Interviewer: The target is a FabA/FabZ beta-hydroxyacyl-(acyl-carrier-protein) dehydratase from Arcobacteraceae: MKLFKNLFEVLEKSENYYKVKLANKEHPVFKAHFPQNEILPGFMQIDIISDILNHKIITISKVKFISIIKPEDIIEYYITCVNVSKYKIIIKSENKKISEITYEI

The starting design is an 88-residue minibinder: MINRWRVDATKIKRDGKDYVLVTVYKNGEEIDSAELELDKDAESLAIDAAFAYAMPGAIATIRTLDGDEIEIKEPTLEKYLEVFERFQ

Predicted structure:
């Protein structure tokens, strides 16, 4: 999607970890949602998972969204392979858990 | 097979403080719940969860704090913005 282009930048990565920085407030996603209160649409955290891990997600098993994400936030994806087809992602900002997603491929 | 999800946001009180209870149902069965402090973001986070559950071709319904229900079949950014205009 053109709206997803340049939405984030990978700052660090390893086998089970990604650190990403979100685009600034001028990005089309943030301009649309919302002027002067720019917030990442929470489901796009999952679009980022699909992109960085190259996973085709077939089923979302569990989602908890705890805190919003703003432009230029640095967030960390901690990845656990639960079994051959199931993954659990803990997302943190400033060492505080902000989201949890469990899905199947 | 198409999964049908439901996310209910309900105001509750605990020790004199207000929270939002977010309850998730999969095909009619409760599978999860969480309590968020009642603030400007709590309902938005529940709506976000409903969109996430609808992403892989499923259908999700969000029941908001005011008791309104919205069905999500196509979790696009355009639909997301439309939903938020109704509840913001």

How does it sit on the target?

Designer: Its first helix lies against the target stretch from I58 to I68. Binder D48 and Y53 hydrogen-bond to the backbone of target G42 and V63, respectively, while D32, on the third strand, forms a salt bridge with target K64. The second helix covers a patch including target H33, F34 and F43. All structures and binding effects here are computed rather than measured, and may be mistaken.

Interviewer: What does A52W do in the binder's first helix?

Designer: It is predicted to weaken binding greatly. Alanine fits against target V63 and F65, whereas with tryptophan the binder sits differently and the ring meets target M1, F4, P41 and M44. The original site probably lacks room for it.

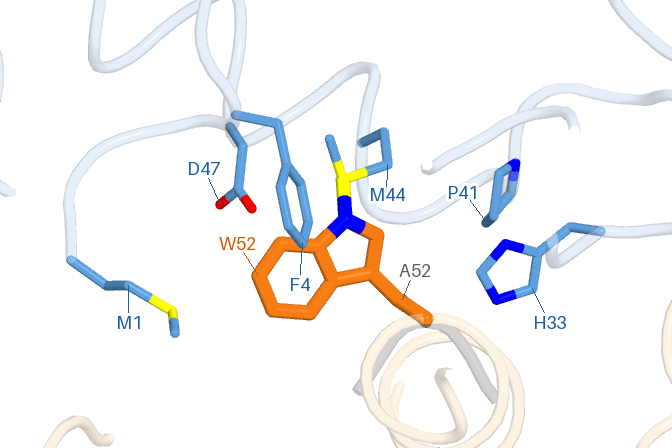
A52W near target M1, F4, P41 and M44, with the old binder laid onto the new pose, the old side chain gray, the new orange and target residues blue. Here and below, any dashes link polar atoms that lie close in one sampled model; a bond that most other predictions lack is treated as absent in the text.

Interviewer: And A49I, a turn earlier?

Designer: That variant is inferior by the score. Alanine only grazes target V63 and F65. Isoleucine presses against F65, and binder Y80 gains a hydrogen bond to target H33, but binder L45 loses target I66 and S67. The added bulk may displace the helix.

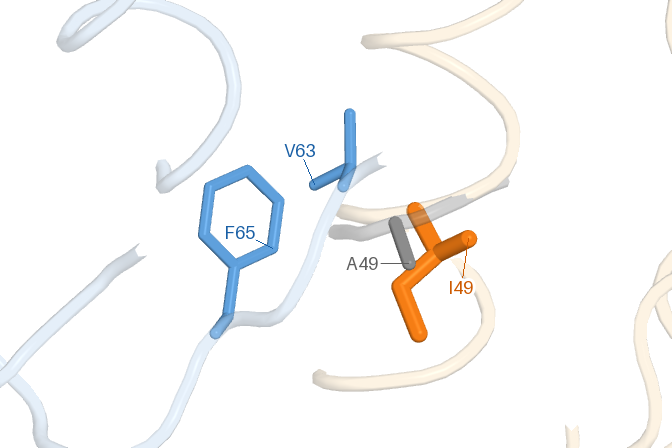
A49I beside target V63 and F65.

Interviewer: What about L36F/P75A?

Designer: The pair is predicted to impair binding. Position 36 still only skims target F65, now also I66, and position 75 stays at the edge of target F43. Binder M55 trades target F43 and I46 for I60, and binder P56 loses target I58. Neither mutation can be blamed alone.

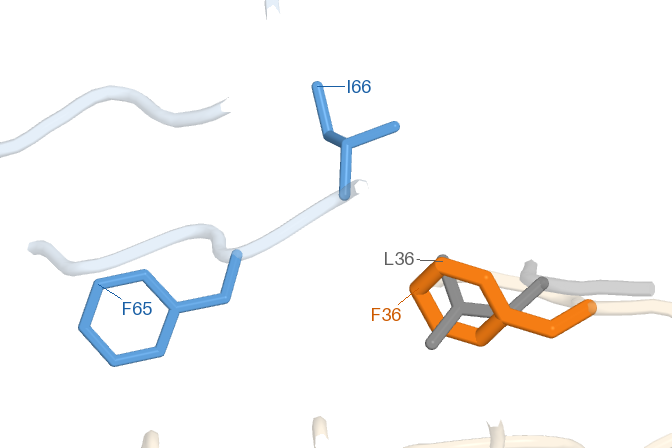
L36F beside target F65 and I66.

Interviewer: How does W5S fare, on the first strand?

Designer: It is far inferior by the score. Tryptophan brushes target I60 and S61, while serine makes no lasting contact, and binder M55 and P56 again lose partners despite gains elsewhere. Such light contact hardly explains the drop, so the ring may support the binder's own fold.

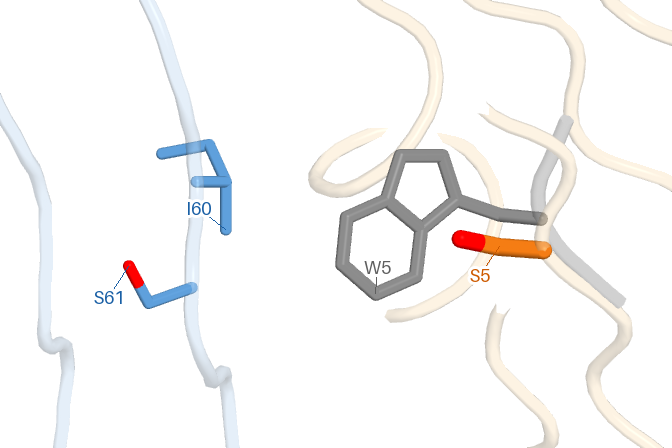
W5S near target I60 and S61.

Interviewer: What happens with S44R, in the first helix?

Designer: It is predicted to strengthen binding. Serine has no consistent partner, but arginine hydrogen-bonds to target H33 and rests against I39. Its length apparently bridges the gap, offering both a nonpolar stem and a polar tip. This variant replaces the start as the reference.

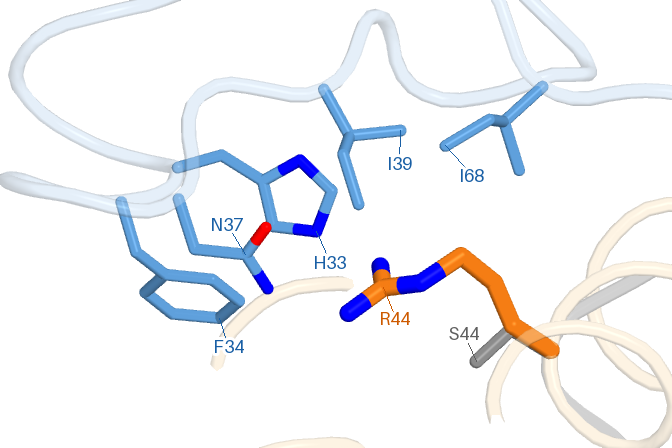
S44R among target H33, F34, N37, I39 and I68.

Interviewer: And adding A34H on the third strand?

Designer: This mutation is predicted to improve binding. Alanine makes no stable contact, whereas histidine lies against target K64, and binder D32 now also meets target K62. The strand seems to engage more fully. The reference now carries A34H/S44R.

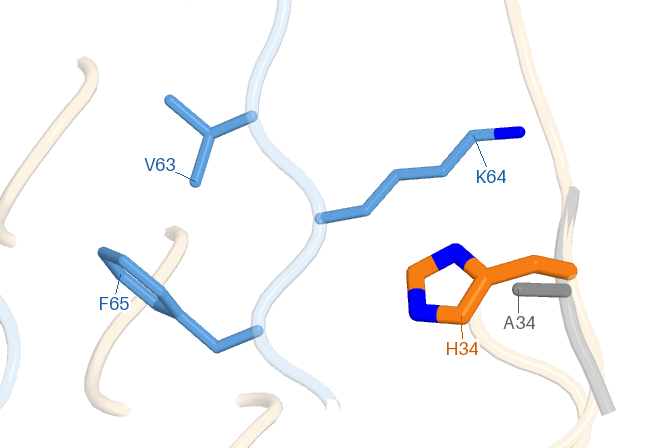
A34H beside target V63, K64 and F65.

Interviewer: What does H34E/Y80W do?

Designer: It is predicted to weaken binding. Glutamate still touches target K64, but forms no salt bridge despite the opposite charge. Tryptophan keeps tyrosine's contacts with target H33, P41 and F43 and adds I39, while binder R44 loses its hydrogen bond to H33. Crowding is possible, though the two effects cannot be separated.

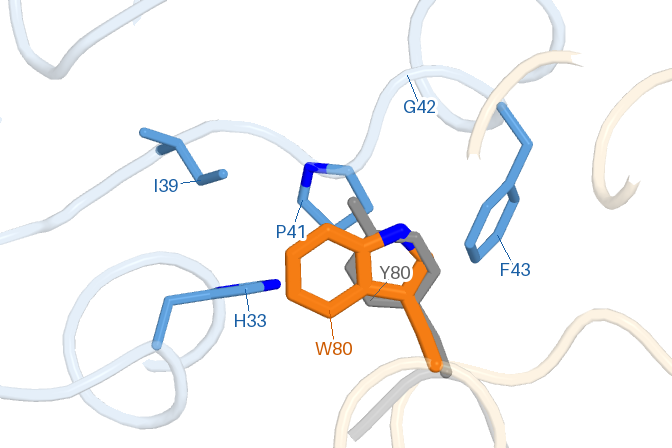
Y80W among target H33, I39, P41 and F43.

Interviewer: What about D41E?

Designer: Predicted binding is essentially unchanged. Both acids lean on target I68, and the extra methylene finds no new partner. The reference keeps D41.

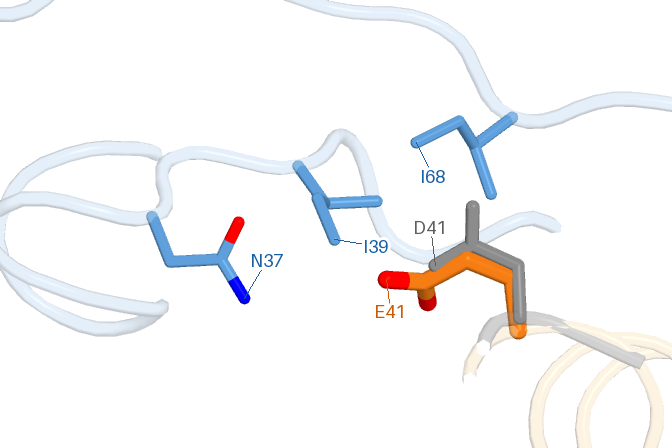
D41E near target N37, I39 and I68.

Interviewer: And L77F/L81V, in the second helix?

Designer: It is about level by the score. Phenylalanine retains target L3 and M44 and adds V29, A32, H33 and P41. Position 81 exchanges target A32 and H33 for F34, which binder E85 and Q88 also reach. The larger residue may simply cover what the smaller vacates. Neither is kept.

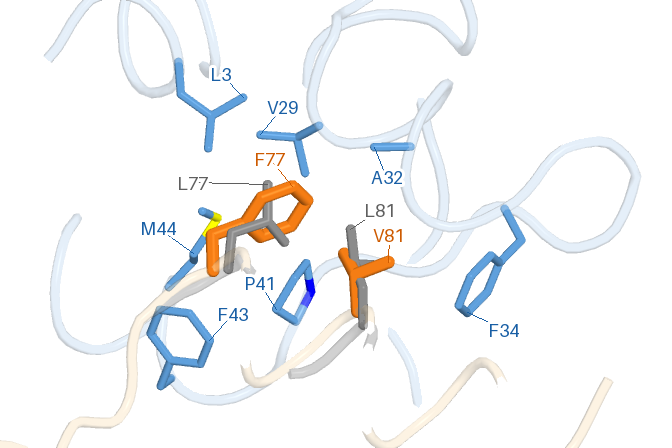
L77F/L81V among target L3, V29, A32, F34, P41 and M44.

Interviewer: How does A49K compare with the reference?

Designer: It is predicted to impair binding severely. Where alanine makes only glancing contact, lysine hydrogen-bonds to the backbone of target V63. However, binder D32 and H34 both lose target K64, salt bridge included. As with isoleucine, size is a likely problem, and a positive charge near K64 may compound it.

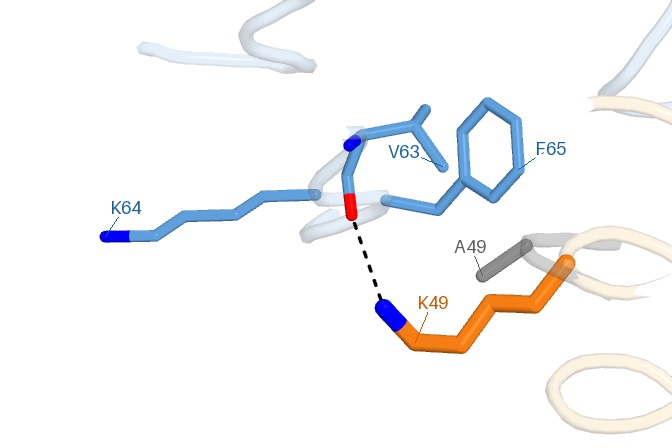
A49K beside target V63, K64 and F65.

Interviewer: What does H34R do?

Designer: By the score, it is far inferior. The binder adopts another placement, where position 34 leaves target K64 for F43, I57 and a salt bridge with D47. Repulsion between arginine and K64 could disfavor the original arrangement, and a new salt bridge need not make up for that.

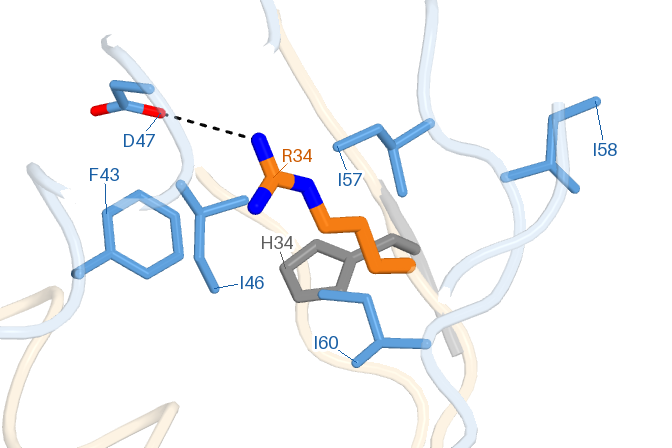
H34R near target F43, D47 and I57, with the old binder laid onto the new pose.

Interviewer: And L45F, in the first helix?

Designer: The mutation is predicted to weaken binding. Leucine and phenylalanine both contact target F65, I66, S67 and I68, so the contacts do not explain the difference. Leucine may follow that surface more easily than a rigid ring.

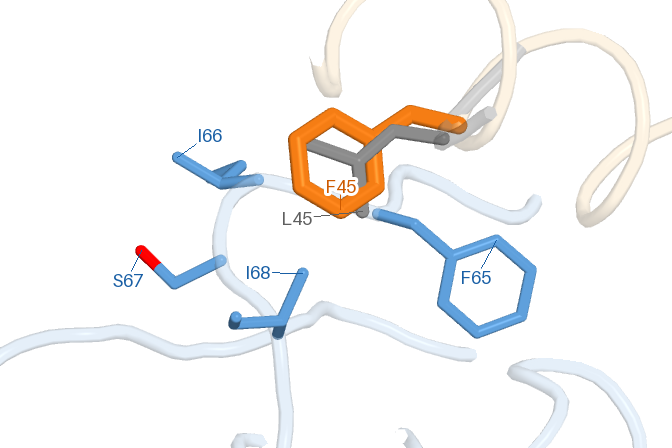
L45F against target F65, I66, S67 and I68.

Interviewer: What about the same exchange in the second helix, L81F?

Designer: It makes little difference to predicted binding. Phenylalanine sits on target A32 and H33 as leucine does, and binder L77 picks up target P41 and F43. The site appears to accept either hydrophobic shape, and leucine stays.

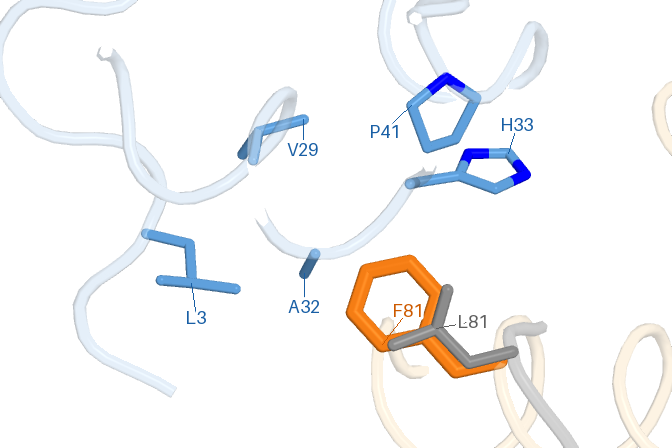
L81F near target V29, A32, H33 and P41.

Interviewer: How does Y53V fare?

Designer: It is inferior by the score. Tyrosine spans target I60, K62 and V63 and hydrogen-bonds to the V63 backbone, while valine retains only I60. Binder W5 gains target I60, but binder A52 loses V63. Valine may be too short to hold this part of the strand.

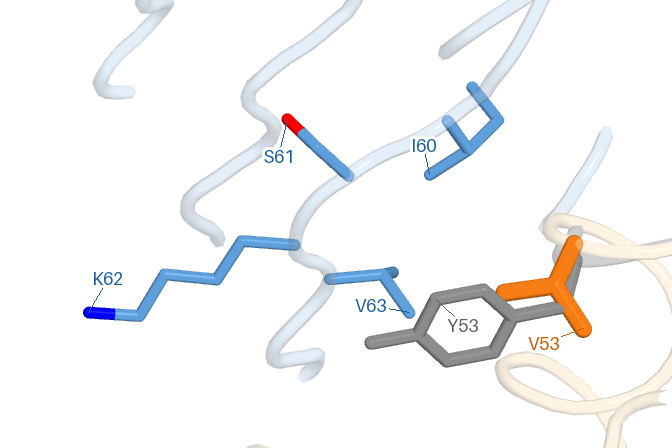
Y53V beside target I60, S61, K62 and V63.

Interviewer: And L81K?

Designer: That is predicted to weaken binding sharply. Leucine's contacts with target A32 and H33 disappear, lysine finds no lasting partner, and the binder sits differently. Since phenylalanine is tolerated, the likely cost is burying a charge.

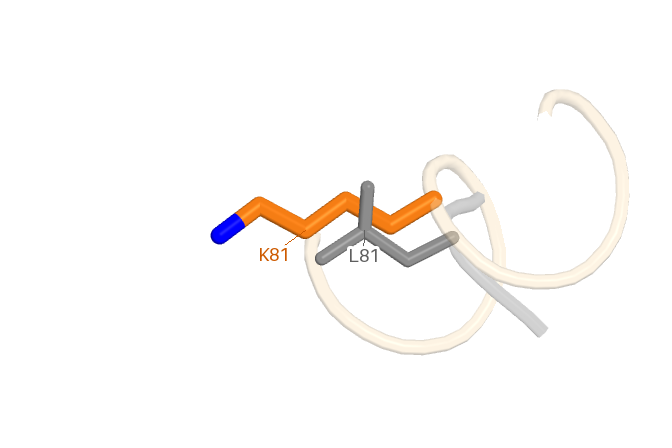
L81K, with the old binder laid onto the new pose and no target residues drawn.

Interviewer: What comes of R44M/Y80H?

Designer: The score is about the same. Methionine keeps arginine's contact with target I39 but loses the hydrogen bond to target H33. Histidine at 80 supplies one to H33, retains tyrosine's partners and adds target F34. The changes may offset each other, and the reference remains A34H/S44R.

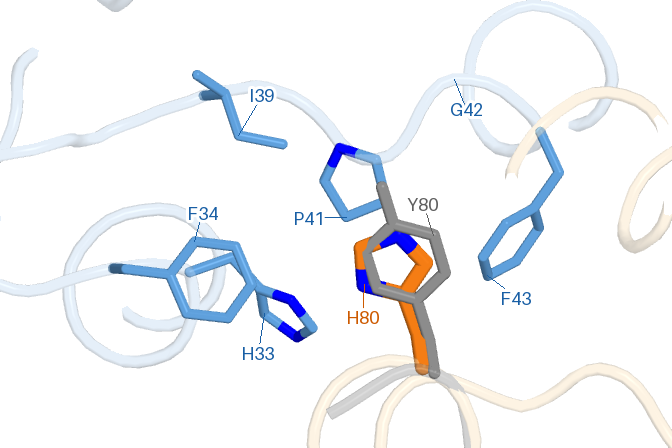
Y80H among target H33, F34, P41 and F43.

Interviewer: What about Y53I/F84M?

Designer: This variant is superior by the score and becomes the reference. Isoleucine keeps only target V63 of tyrosine's partners, without the hydrogen bond. Methionine takes over phenylalanine's contact with target F34, joined by binder Q88. Meanwhile, binder R44 loses its hydrogen bond to target H33, and binder F51 and A52 lose target F43 and V63, respectively. These contacts do not readily explain the gain, and neither mutation can take sole credit.

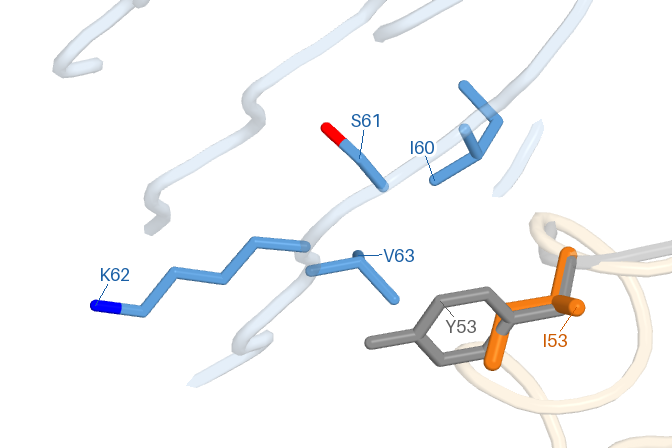
Y53I beside target I60, S61, K62 and V63.

Interviewer: And K40L/L45V on that reference?

Designer: The pair is predicted to impair binding greatly. In the reference, binder K40 grazes target N37 and binder L45 covers target F65 through I68. The variant cannot be placed reliably, so its contacts are unknown. Valine is shorter and less suited to a helix than leucine, but K40L could also contribute.

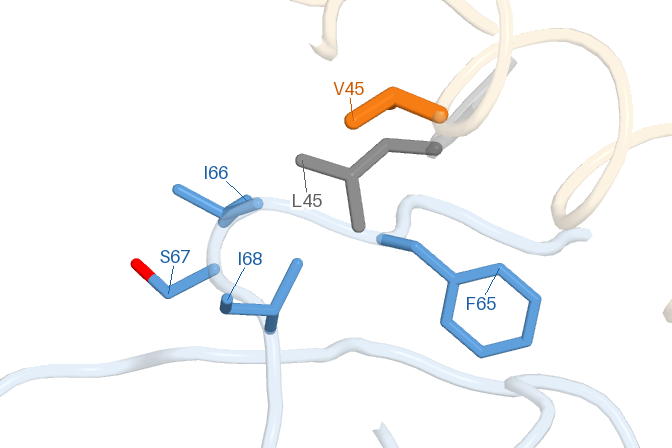
L45V near target F65, I66, S67 and I68, with the variant laid onto the earlier design's pose.

Interviewer: What does L77A do?

Designer: It is predicted to weaken binding substantially. Leucine nestles against target L3 and F43, whereas alanine scarcely reaches target M1. Binder L81 gains target F34, but that apparently cannot replace the lost hydrophobic packing.

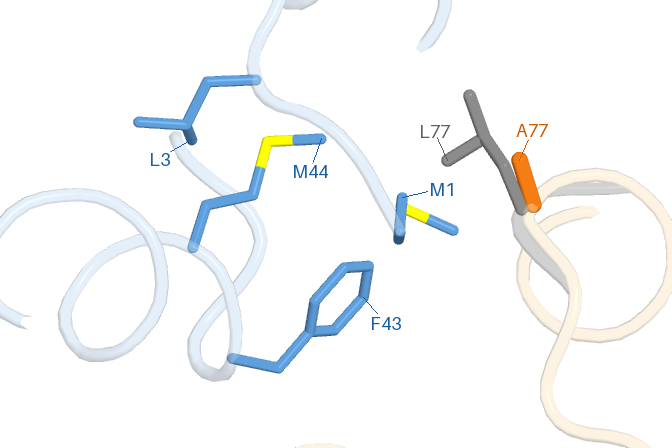
L77A near target M1, L3, F43 and M44.

Interviewer: Which design is best overall?

Designer: The one carrying A34H/S44R/Y53I/F84M, which is far superior to the start by the score and has a confidently predicted interface: MINRWRVDATKIKRDGKDYVLVTVYKNGEEIDSHELELDKDAERLAIDAAFAIAMPGAIATIRTLDGDEIEIKEPTLEKYLEVMERFQ

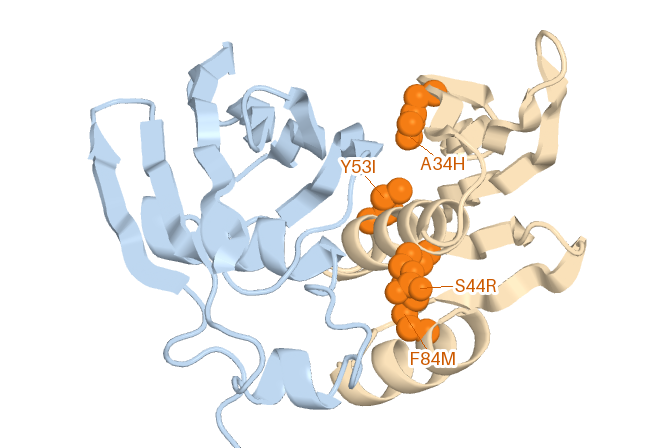
The whole final complex, with the target pale blue, the binder pale orange and the A34H/S44R/Y53I/F84M side chains as orange spheres.

Interviewer: What does this target want from a binder?

Designer: The predictions favor a first helix fitted closely against target V63 through I68, with small alanines at binder positions 49 and 52 and leucine at 45. Binder D48 keeps its hydrogen bond to the target G42 backbone, though no variant tests it. Position 44 benefits from a side chain long enough to reach target I39. At 53, isoleucine is favored in combination with methionine at 84, which meets target F34. Beside the helix, binder D32 and H34 engage target K64 with an acid and a ring.

On the second helix, the predictions favor substantial hydrophobic residues at 77 and 81, facing target L3, F43, A32 and H33, with tyrosine at 80 against H33 and P41. They also favor keeping binder W5, despite its modest contact. They disfavor added bulk at 45, 49 or 52, arginine at 34, lysine at 49 or 81, and shortening to valine at 53 or alanine at 77.